# A helical minibinder and its variants against a MazG domain

The starting design was a 63-residue minibinder with two helices joined by a loop. Its target was an NTP pyrophosphohydrolase MazG putative catalytic core domain-containing protein, on which it could not be placed with any certainty. All structures and outcomes described here were computed, and none was measured.

Target sequence: MSDEHTGLWTAIDGLWHHLEADQPERPGREVLLLRMLKLSEEVGEVAEAVIGATGQNPRKGVTHTWEDVEAELCDVAITALVALRTLTPQAREVFAHHLTRVTARAQAVPRPRPDAPKPGSTP

Starting design: PSEELKATIREFQRAHREQKRLLRRLEREKEPWTDEVWREILEIIETLRRLVAAFFRLMAEEQ

Predicted starting complex, target first:
Amino acid sequence: MSDEHTGLWTAIDGLWHHLEADQPERPGREVLLLRMLKLSEEVGEVAEAVIGATGQNPRKGVTHTWEDVEAELCDVAITALVALRTLTPQAREVFAHHLTRVTARAQAVPRPRPDAPKPGSTP
Amino acid sequence: PSEELKATIREFQRAHREQKRLLRRLEREKEPWTDEVWREILEIIETLRRLVAAFFRLMAEEQ
């Protein structure tokens, strides 16, 4: 387990604790869905930043940089991990397991074996 | 940009403002959510999902 991965989850835990302390009496179901609504908003912020960076804003043309898009993508990722942590105290393990599965699928893309013998043949 | 792309951007920006207002309202309010609030949340999420998808599709098509 790398020091960067551990540091990430320490920070996510810290953010989660701050958010939980800010809403101590809200029902857990509503807290979860506020996290999901926040995630939807952050995806919207990505789209808004792309509109601004490409000059597609109807009123003002270019209003954003591609660095703004990068920041909104970071916010999407952070918000998703906080939401996962809200769902489960095992968020770190859930994420690591899922990442391992996704990586294994990408590496398992079949490659033809040009020298694979047919049944009944011998070297 | 096409008129369809411009209209899509305007509709997205309107819906995104509505979503931000809803989120801020829900963060302030401590009352249990009614079925109507649940419906409002789901409708605005679906609207934004469609508009974001349409925006990126139209951007790709109008290259």

Each candidate was made by editing the best design so far.

## Tryptophan 33 to tyrosine

The first edit fell in the binder's loop, where Trp33 had no reliably assigned partners. The candidate outperformed the start in silico by a wide margin and became the best design so far. Tyr33 lay against target Arg26 and Glu30, and its backbone hydrogen-bonded to Glu30. A single ring may have suited this site better than the bulkier indole.

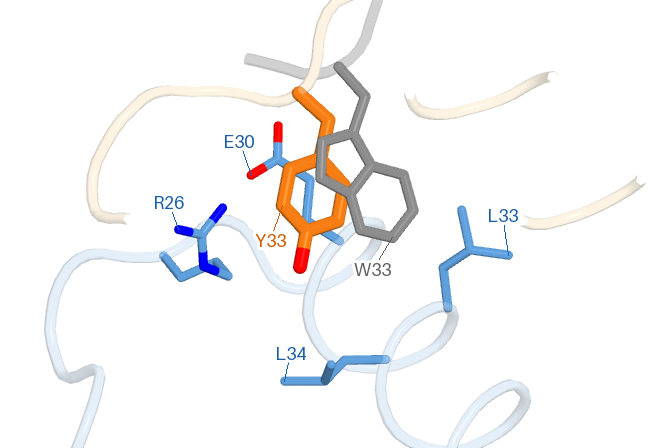
Tryptophan 33 (gray) to tyrosine (orange), with target Arg26, Glu30, Leu33 and Leu34 in blue. Here and below, any dashes link polar atoms that lie close in one sampled model; the discussion ignores those that don't recur across predictions.

## Leucine 22 to arginine

Leu22, in the binder's first helix, rested on target Leu37. With arginine there, predicted binding was greatly reduced. Arg22 found no lasting partner, and binder Gln19 lost its hydrogen bond to the backbone of target Ser40. A charged group was probably a poor replacement in a contact between two hydrocarbon side chains.

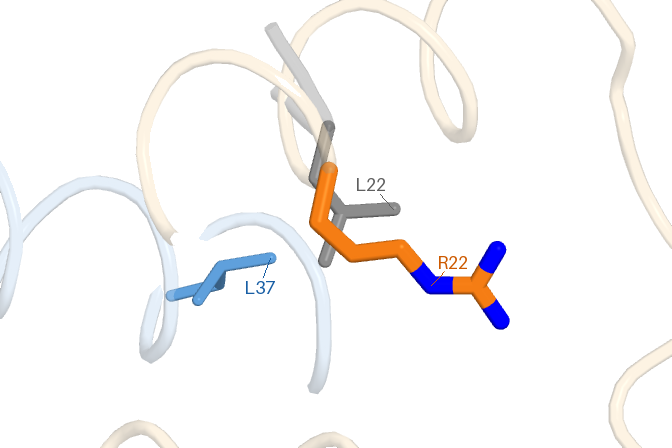
Leucine 22 to arginine, beside target Leu37.

## Leucine 23 to histidine

The neighboring binder residue, Leu23, touched target Leu37, Lys38 and Glu41. The histidine candidate underperformed in silico. His23 kept the first two contacts and hydrogen-bonded to Glu41, but binder Gln19 lost touch with target Leu37. The new bond apparently did not make up for leucine's nonpolar fit.

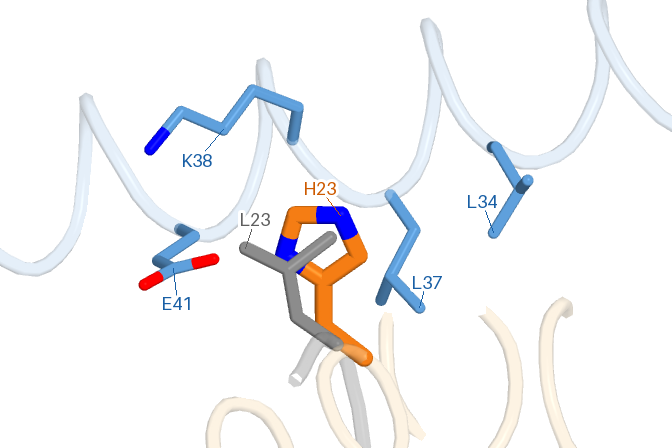
Leucine 23 to histidine, among target Leu34, Leu37, Lys38 and Glu41.

## Leucine 22 to serine and leucine 42 to arginine

Binder Leu22 covered target Leu37, while Leu42, in the second helix, only grazed target Leu33. The doubly edited candidate was expected to be a much weaker binder. Neither new residue held a contact with the target. Losing the nonpolar contact at position 22 was again a plausible cause, although the two edits were not separated.

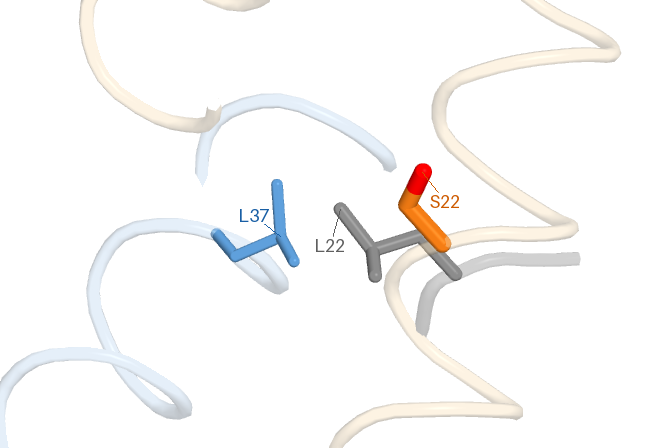
Leucine 22 to serine, beside target Leu37.

## Lysine 20 to histidine and tyrosine 33 to glutamate

Lys20, in the binder's first helix, lay along target Glu41 and formed a salt bridge with target Glu45. Binder Tyr33 met target Arg26 and Glu30. Replacing both sharply reduced predicted binding, and the binder no longer had a dependable position. The lost positive charge, the lost ring or both could have been responsible.

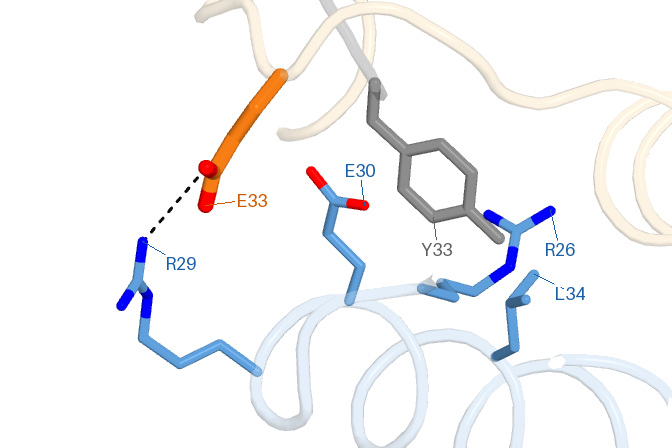
Tyrosine 33 to glutamate, with target Arg26, Arg29, Glu30 and Leu34.

## Arginine 28 to serine

At the end of the binder's first helix, Arg28 brushed target Gln23. Predicted binding was essentially unchanged with serine, and the edit was not kept. Ser28 made no persistent contact, which suggested that this side chain mattered little to the interface.

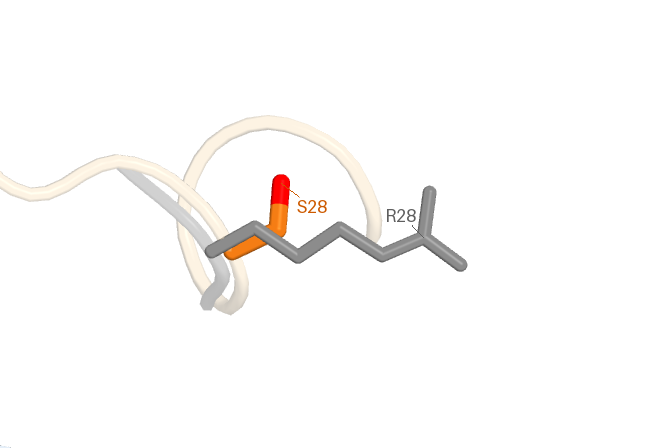
Arginine 28 to serine, with no target residue near enough to be drawn.

## Tyrosine 33 to leucine

This edit put a branched side chain in place of the loop ring that met target Arg26 and Glu30. The candidate underperformed badly in silico. Binder Leu33 touched target Glu30 and Leu34 but not Arg26, which also lost its hydrogen bond to the backbone of binder Glu29. Hydrophobicity alone seemed insufficient, perhaps because arginine favors a flat aromatic face.

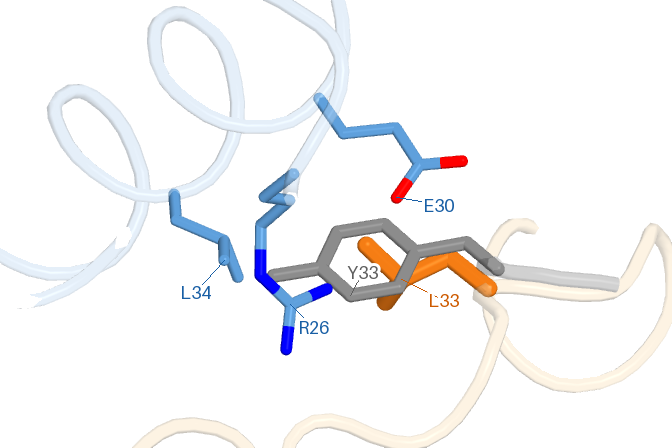
Tyrosine 33 to leucine, with target Arg26, Glu30 and Leu34.

## Isoleucine 9 to lysine and glutamine 19 to lysine

In the binder's first helix, Ile9 sat against target Ile51, Gln56 and Pro58. Binder Gln19 fitted among target Leu37, Ser40 and Glu41, hydrogen-bonding to Ser40. With two lysines, predicted binding was greatly reduced, and no reliable arrangement emerged. Either edit may have forced a charge into a close-fitting site.

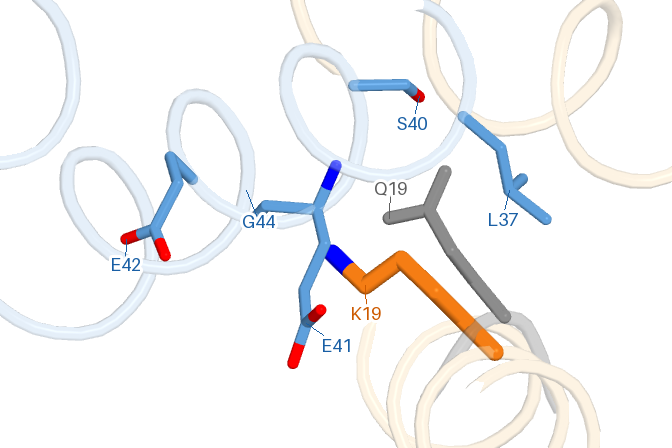
Glutamine 19 to lysine, with target Leu37, Ser40, Glu41, Glu42 and Gly44.

## Phenylalanine 12 to tyrosine

Phe12, also in the binder's first helix, lay over target Gly44, Ala47, Glu48 and Ile51. The tyrosine candidate was expected to be a far weaker binder. Its placement was too uncertain for contacts to be read. The small glycine and alanine probably left a hollow that accepted a phenyl ring but offered no room or partner for a hydroxyl.

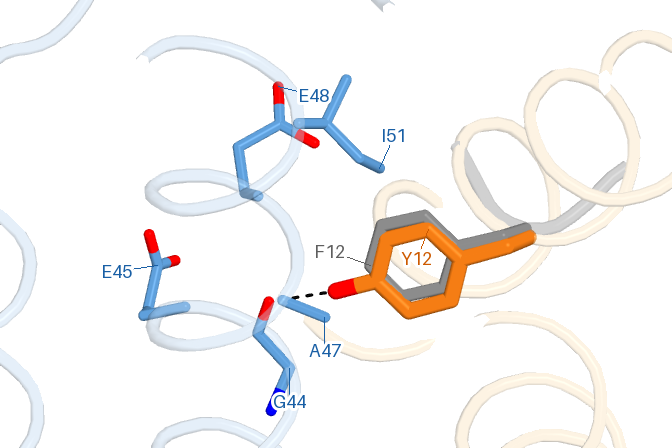
Phenylalanine 12 to tyrosine, with target Gly44, Glu45, Ala47, Glu48 and Ile51.

## Phenylalanine 55 to aspartate and phenylalanine 56 to tryptophan

From the binder's second helix, Phe55 reached target Val50 and Ile51, and Phe56 reached target Ala47 and Val50. The candidate with both edits heavily underperformed in silico and could not be positioned with confidence. A carboxylate facing this nonpolar patch, an oversized ring, or the two together might explain the loss.

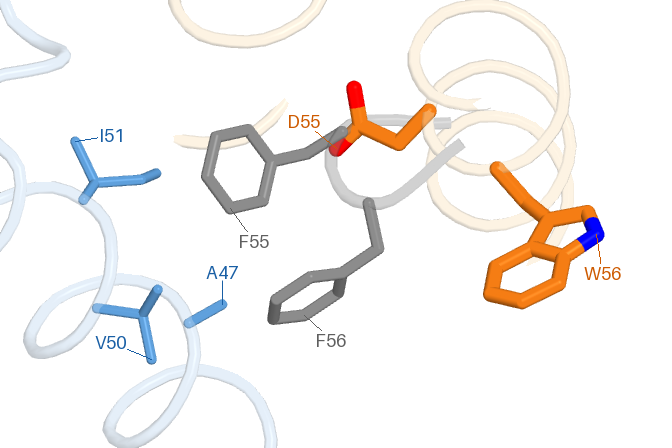
Phenylalanine 55 to aspartate and phenylalanine 56 to tryptophan, with target Ala47, Val50 and Ile51.

## Glutamate 29 to glycine

Glu29, in the binder's loop, hydrogen-bonded through its backbone to target Arg26. Glycine reduced predicted binding. Gly29 only skimmed Arg26, and the backbone of binder Leu26 switched its bond from target Gln23 to Arg26. Glycine's flexibility may have loosened the turn that presented these backbone groups.

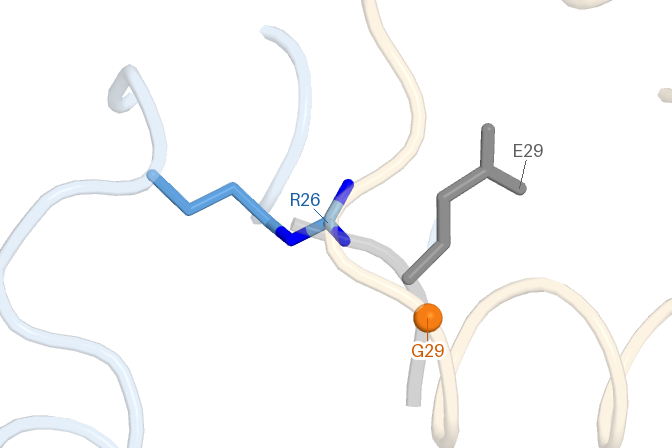
Glutamate 29 to glycine, beside target Arg26.

## Glutamate 29 to serine

The same glutamate, with its backbone bond to target Arg26, was next replaced by serine. Predicted binding improved, and this became the best design so far. Ser29 retained the bond, and binder Lys30 gained one to the backbone of target Asp22, although binder Leu26 lost its bond to target Gln23. Serine may have let the loop settle without making it as flexible as glycine did.

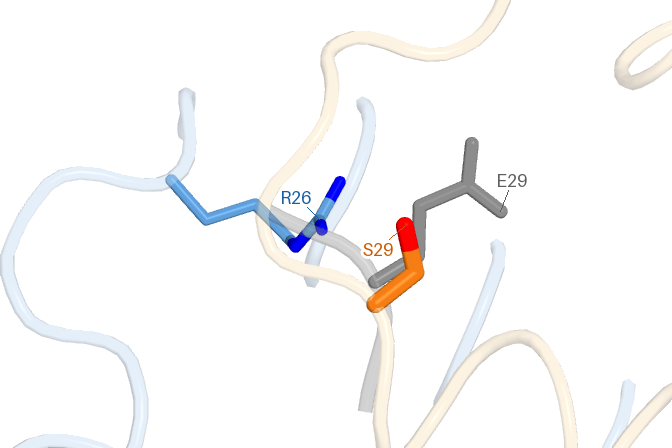
Glutamate 29 to serine, beside target Arg26.

## Isoleucine 44 to serine and phenylalanine 55 to valine

In the binder's second helix, Ile44 made only glancing contact with target Leu37, whereas Phe55 leaned on target Val50 and Ile51. The candidate outperformed the best design so far in silico, and both edits were carried forward.

Ser44 stayed marginal, and Val55 kept the Ile51 contact. Binder Lys6 reached target Pro58, while binder His16 and Gln19 bonded to the backbone of target Glu41, giving up bonds to Glu45 and the Ser40 backbone, respectively. Smaller side chains may have allowed the helices to reseat, but neither edit could be credited alone.

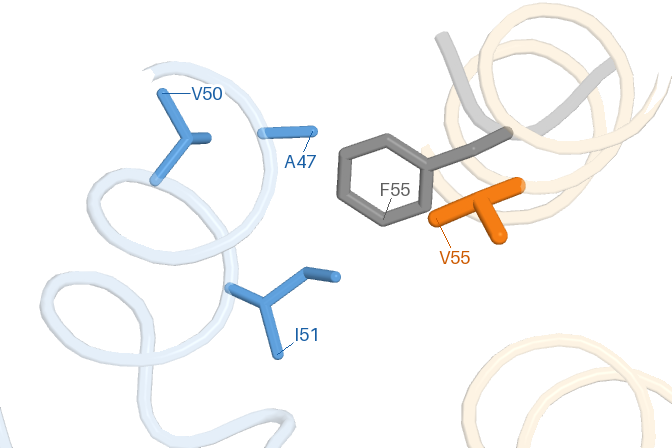
Phenylalanine 55 to valine, with target Ala47, Val50 and Ile51.

## Arginine 10 to isoleucine

Arg10, in the binder's first helix, touched target Pro58. Isoleucine left predicted binding about the same and was not adopted. Ile10 met the same proline, and binder Pro1 gained a contact with target Gln56. The positive charge therefore seemed dispensable here.

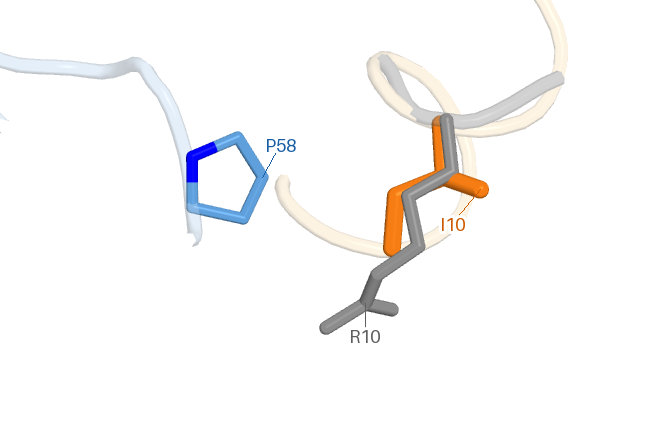
Arginine 10 to isoleucine, beside target Pro58.

## Glutamate 31 to lysine and tryptophan 38 to valine

Glu31, in the binder's loop, made a backbone hydrogen bond to target Arg26, and Trp38, in the second helix, rested on target Leu33. The candidate was expected to be a stronger binder and became the best design so far. Lys31 and Val38 preserved those contacts, and binder Tyr33 now also reached target Leu33. Removing the indole may have made room for the tyrosine, though the charge reversal could also have contributed.

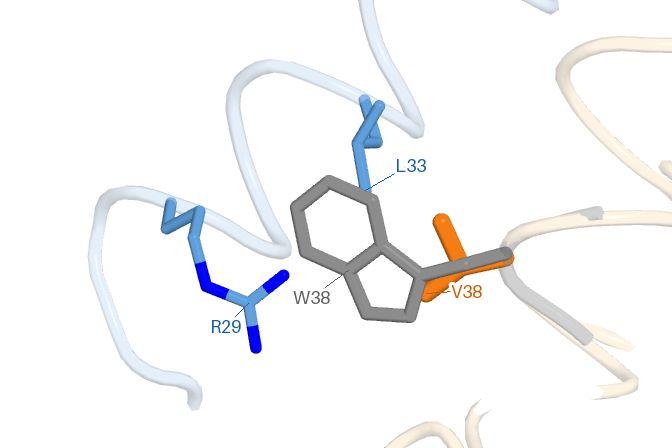
Tryptophan 38 to valine, with target Arg29 and Leu33.

## Tyrosine 33 to aspartate

Binder Tyr33 now lay against target Arg26, Glu30 and Leu33. With aspartate, predicted binding was much reduced. Asp33 formed a salt bridge with Arg26, but it lost the leucine contact and brought its charge close to Glu30. Binder Ser29 and Lys30 also lost hydrogen bonds. Repulsion and the missing ring probably outweighed the new ion pair.

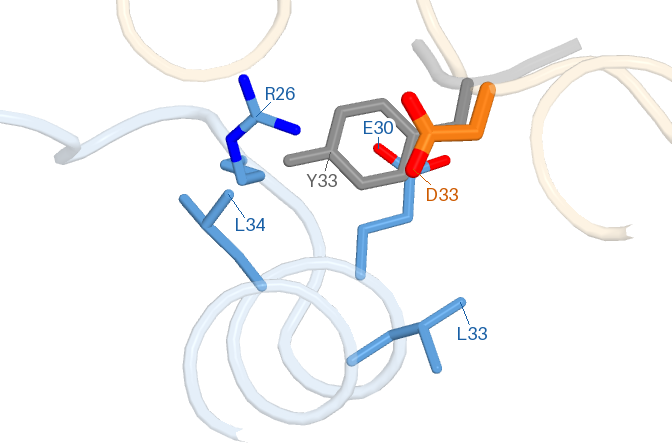
Tyrosine 33 to aspartate, with target Arg26, Glu30, Leu33 and Leu34.

## Tyrosine 33 to phenylalanine

This edit removed only the hydroxyl from the ring that met target Arg26, Glu30 and Leu33. The candidate performed about as well in silico as the best design so far, and tyrosine was retained. Phe33 kept those contacts and the backbone bond to Glu30, and added target Leu34. The ring thus appeared to matter more than its hydroxyl.

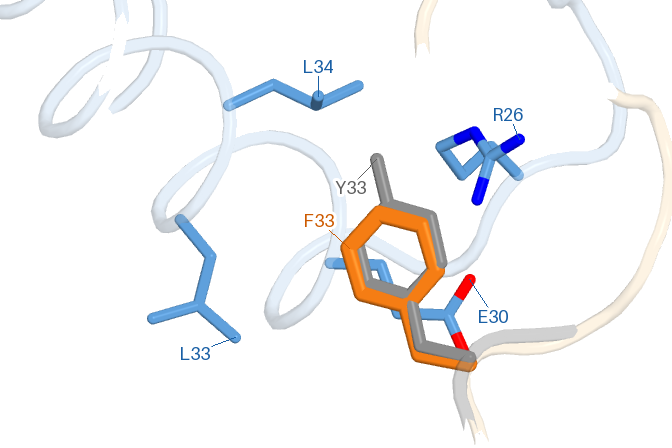
Tyrosine 33 to phenylalanine, with target Arg26, Glu30, Leu33 and Leu34.

## The final design

The best design overall combined glutamate 29 to serine, glutamate 31 to lysine, tryptophan 33 to tyrosine, tryptophan 38 to valine, isoleucine 44 to serine and phenylalanine 55 to valine. It far outperformed the start in silico, and its interface was predicted with confidence.

Final sequence: PSEELKATIREFQRAHREQKRLLRRLERSKKPYTDEVVREILESIETLRRLVAAVFRLMAEEQ

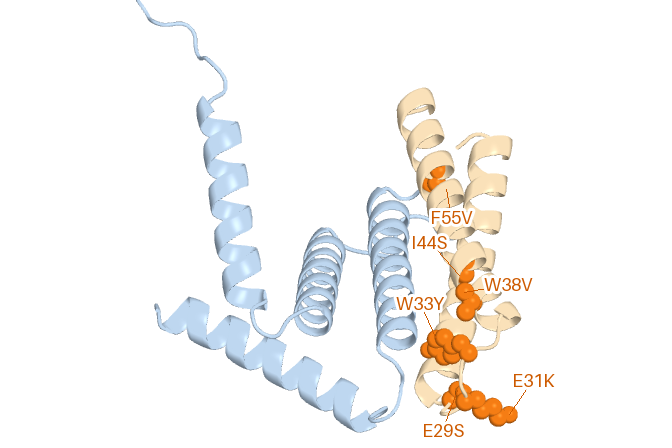
The final complex, with the target in pale blue, the binder in pale orange and side chains that differ from the start as orange spheres.

## What this target wants from a binder

The predictions favored nonpolar cover for the target's helical face, from Leu33 and Leu37 to Ala47, Val50 and Ile51. Single edits supported phenylalanine at binder position 12 and leucine at 22 and 23. Paired edits suggested, less directly, keeping nonpolar Ile9 and Phe56, hydrogen-bonding Gln19, and Lys20 opposite target Glu45. Binder Gln13 and His16 added hydrogen bonds, and Ile41, Ile45 and Val52 added nonpolar contacts, but these were never varied.

In the binder's loop, the predictions favored tyrosine or phenylalanine at 33 and serine at 29, with backbone groups bonding to target Gln23 and Arg26. Valine sufficed at binder positions 38 and 55, each alongside another edit, and positions 10 and 28 tolerated the replacements tried.

The predictions disfavored charged or polar replacements at binder positions 22 and 23, a hydroxyl on Phe12, glycine at 29, and an indole, leucine or acid at 33. A new hydrogen bond or salt bridge did not compensate where it came at the cost of a well-fitting nonpolar or aromatic side chain.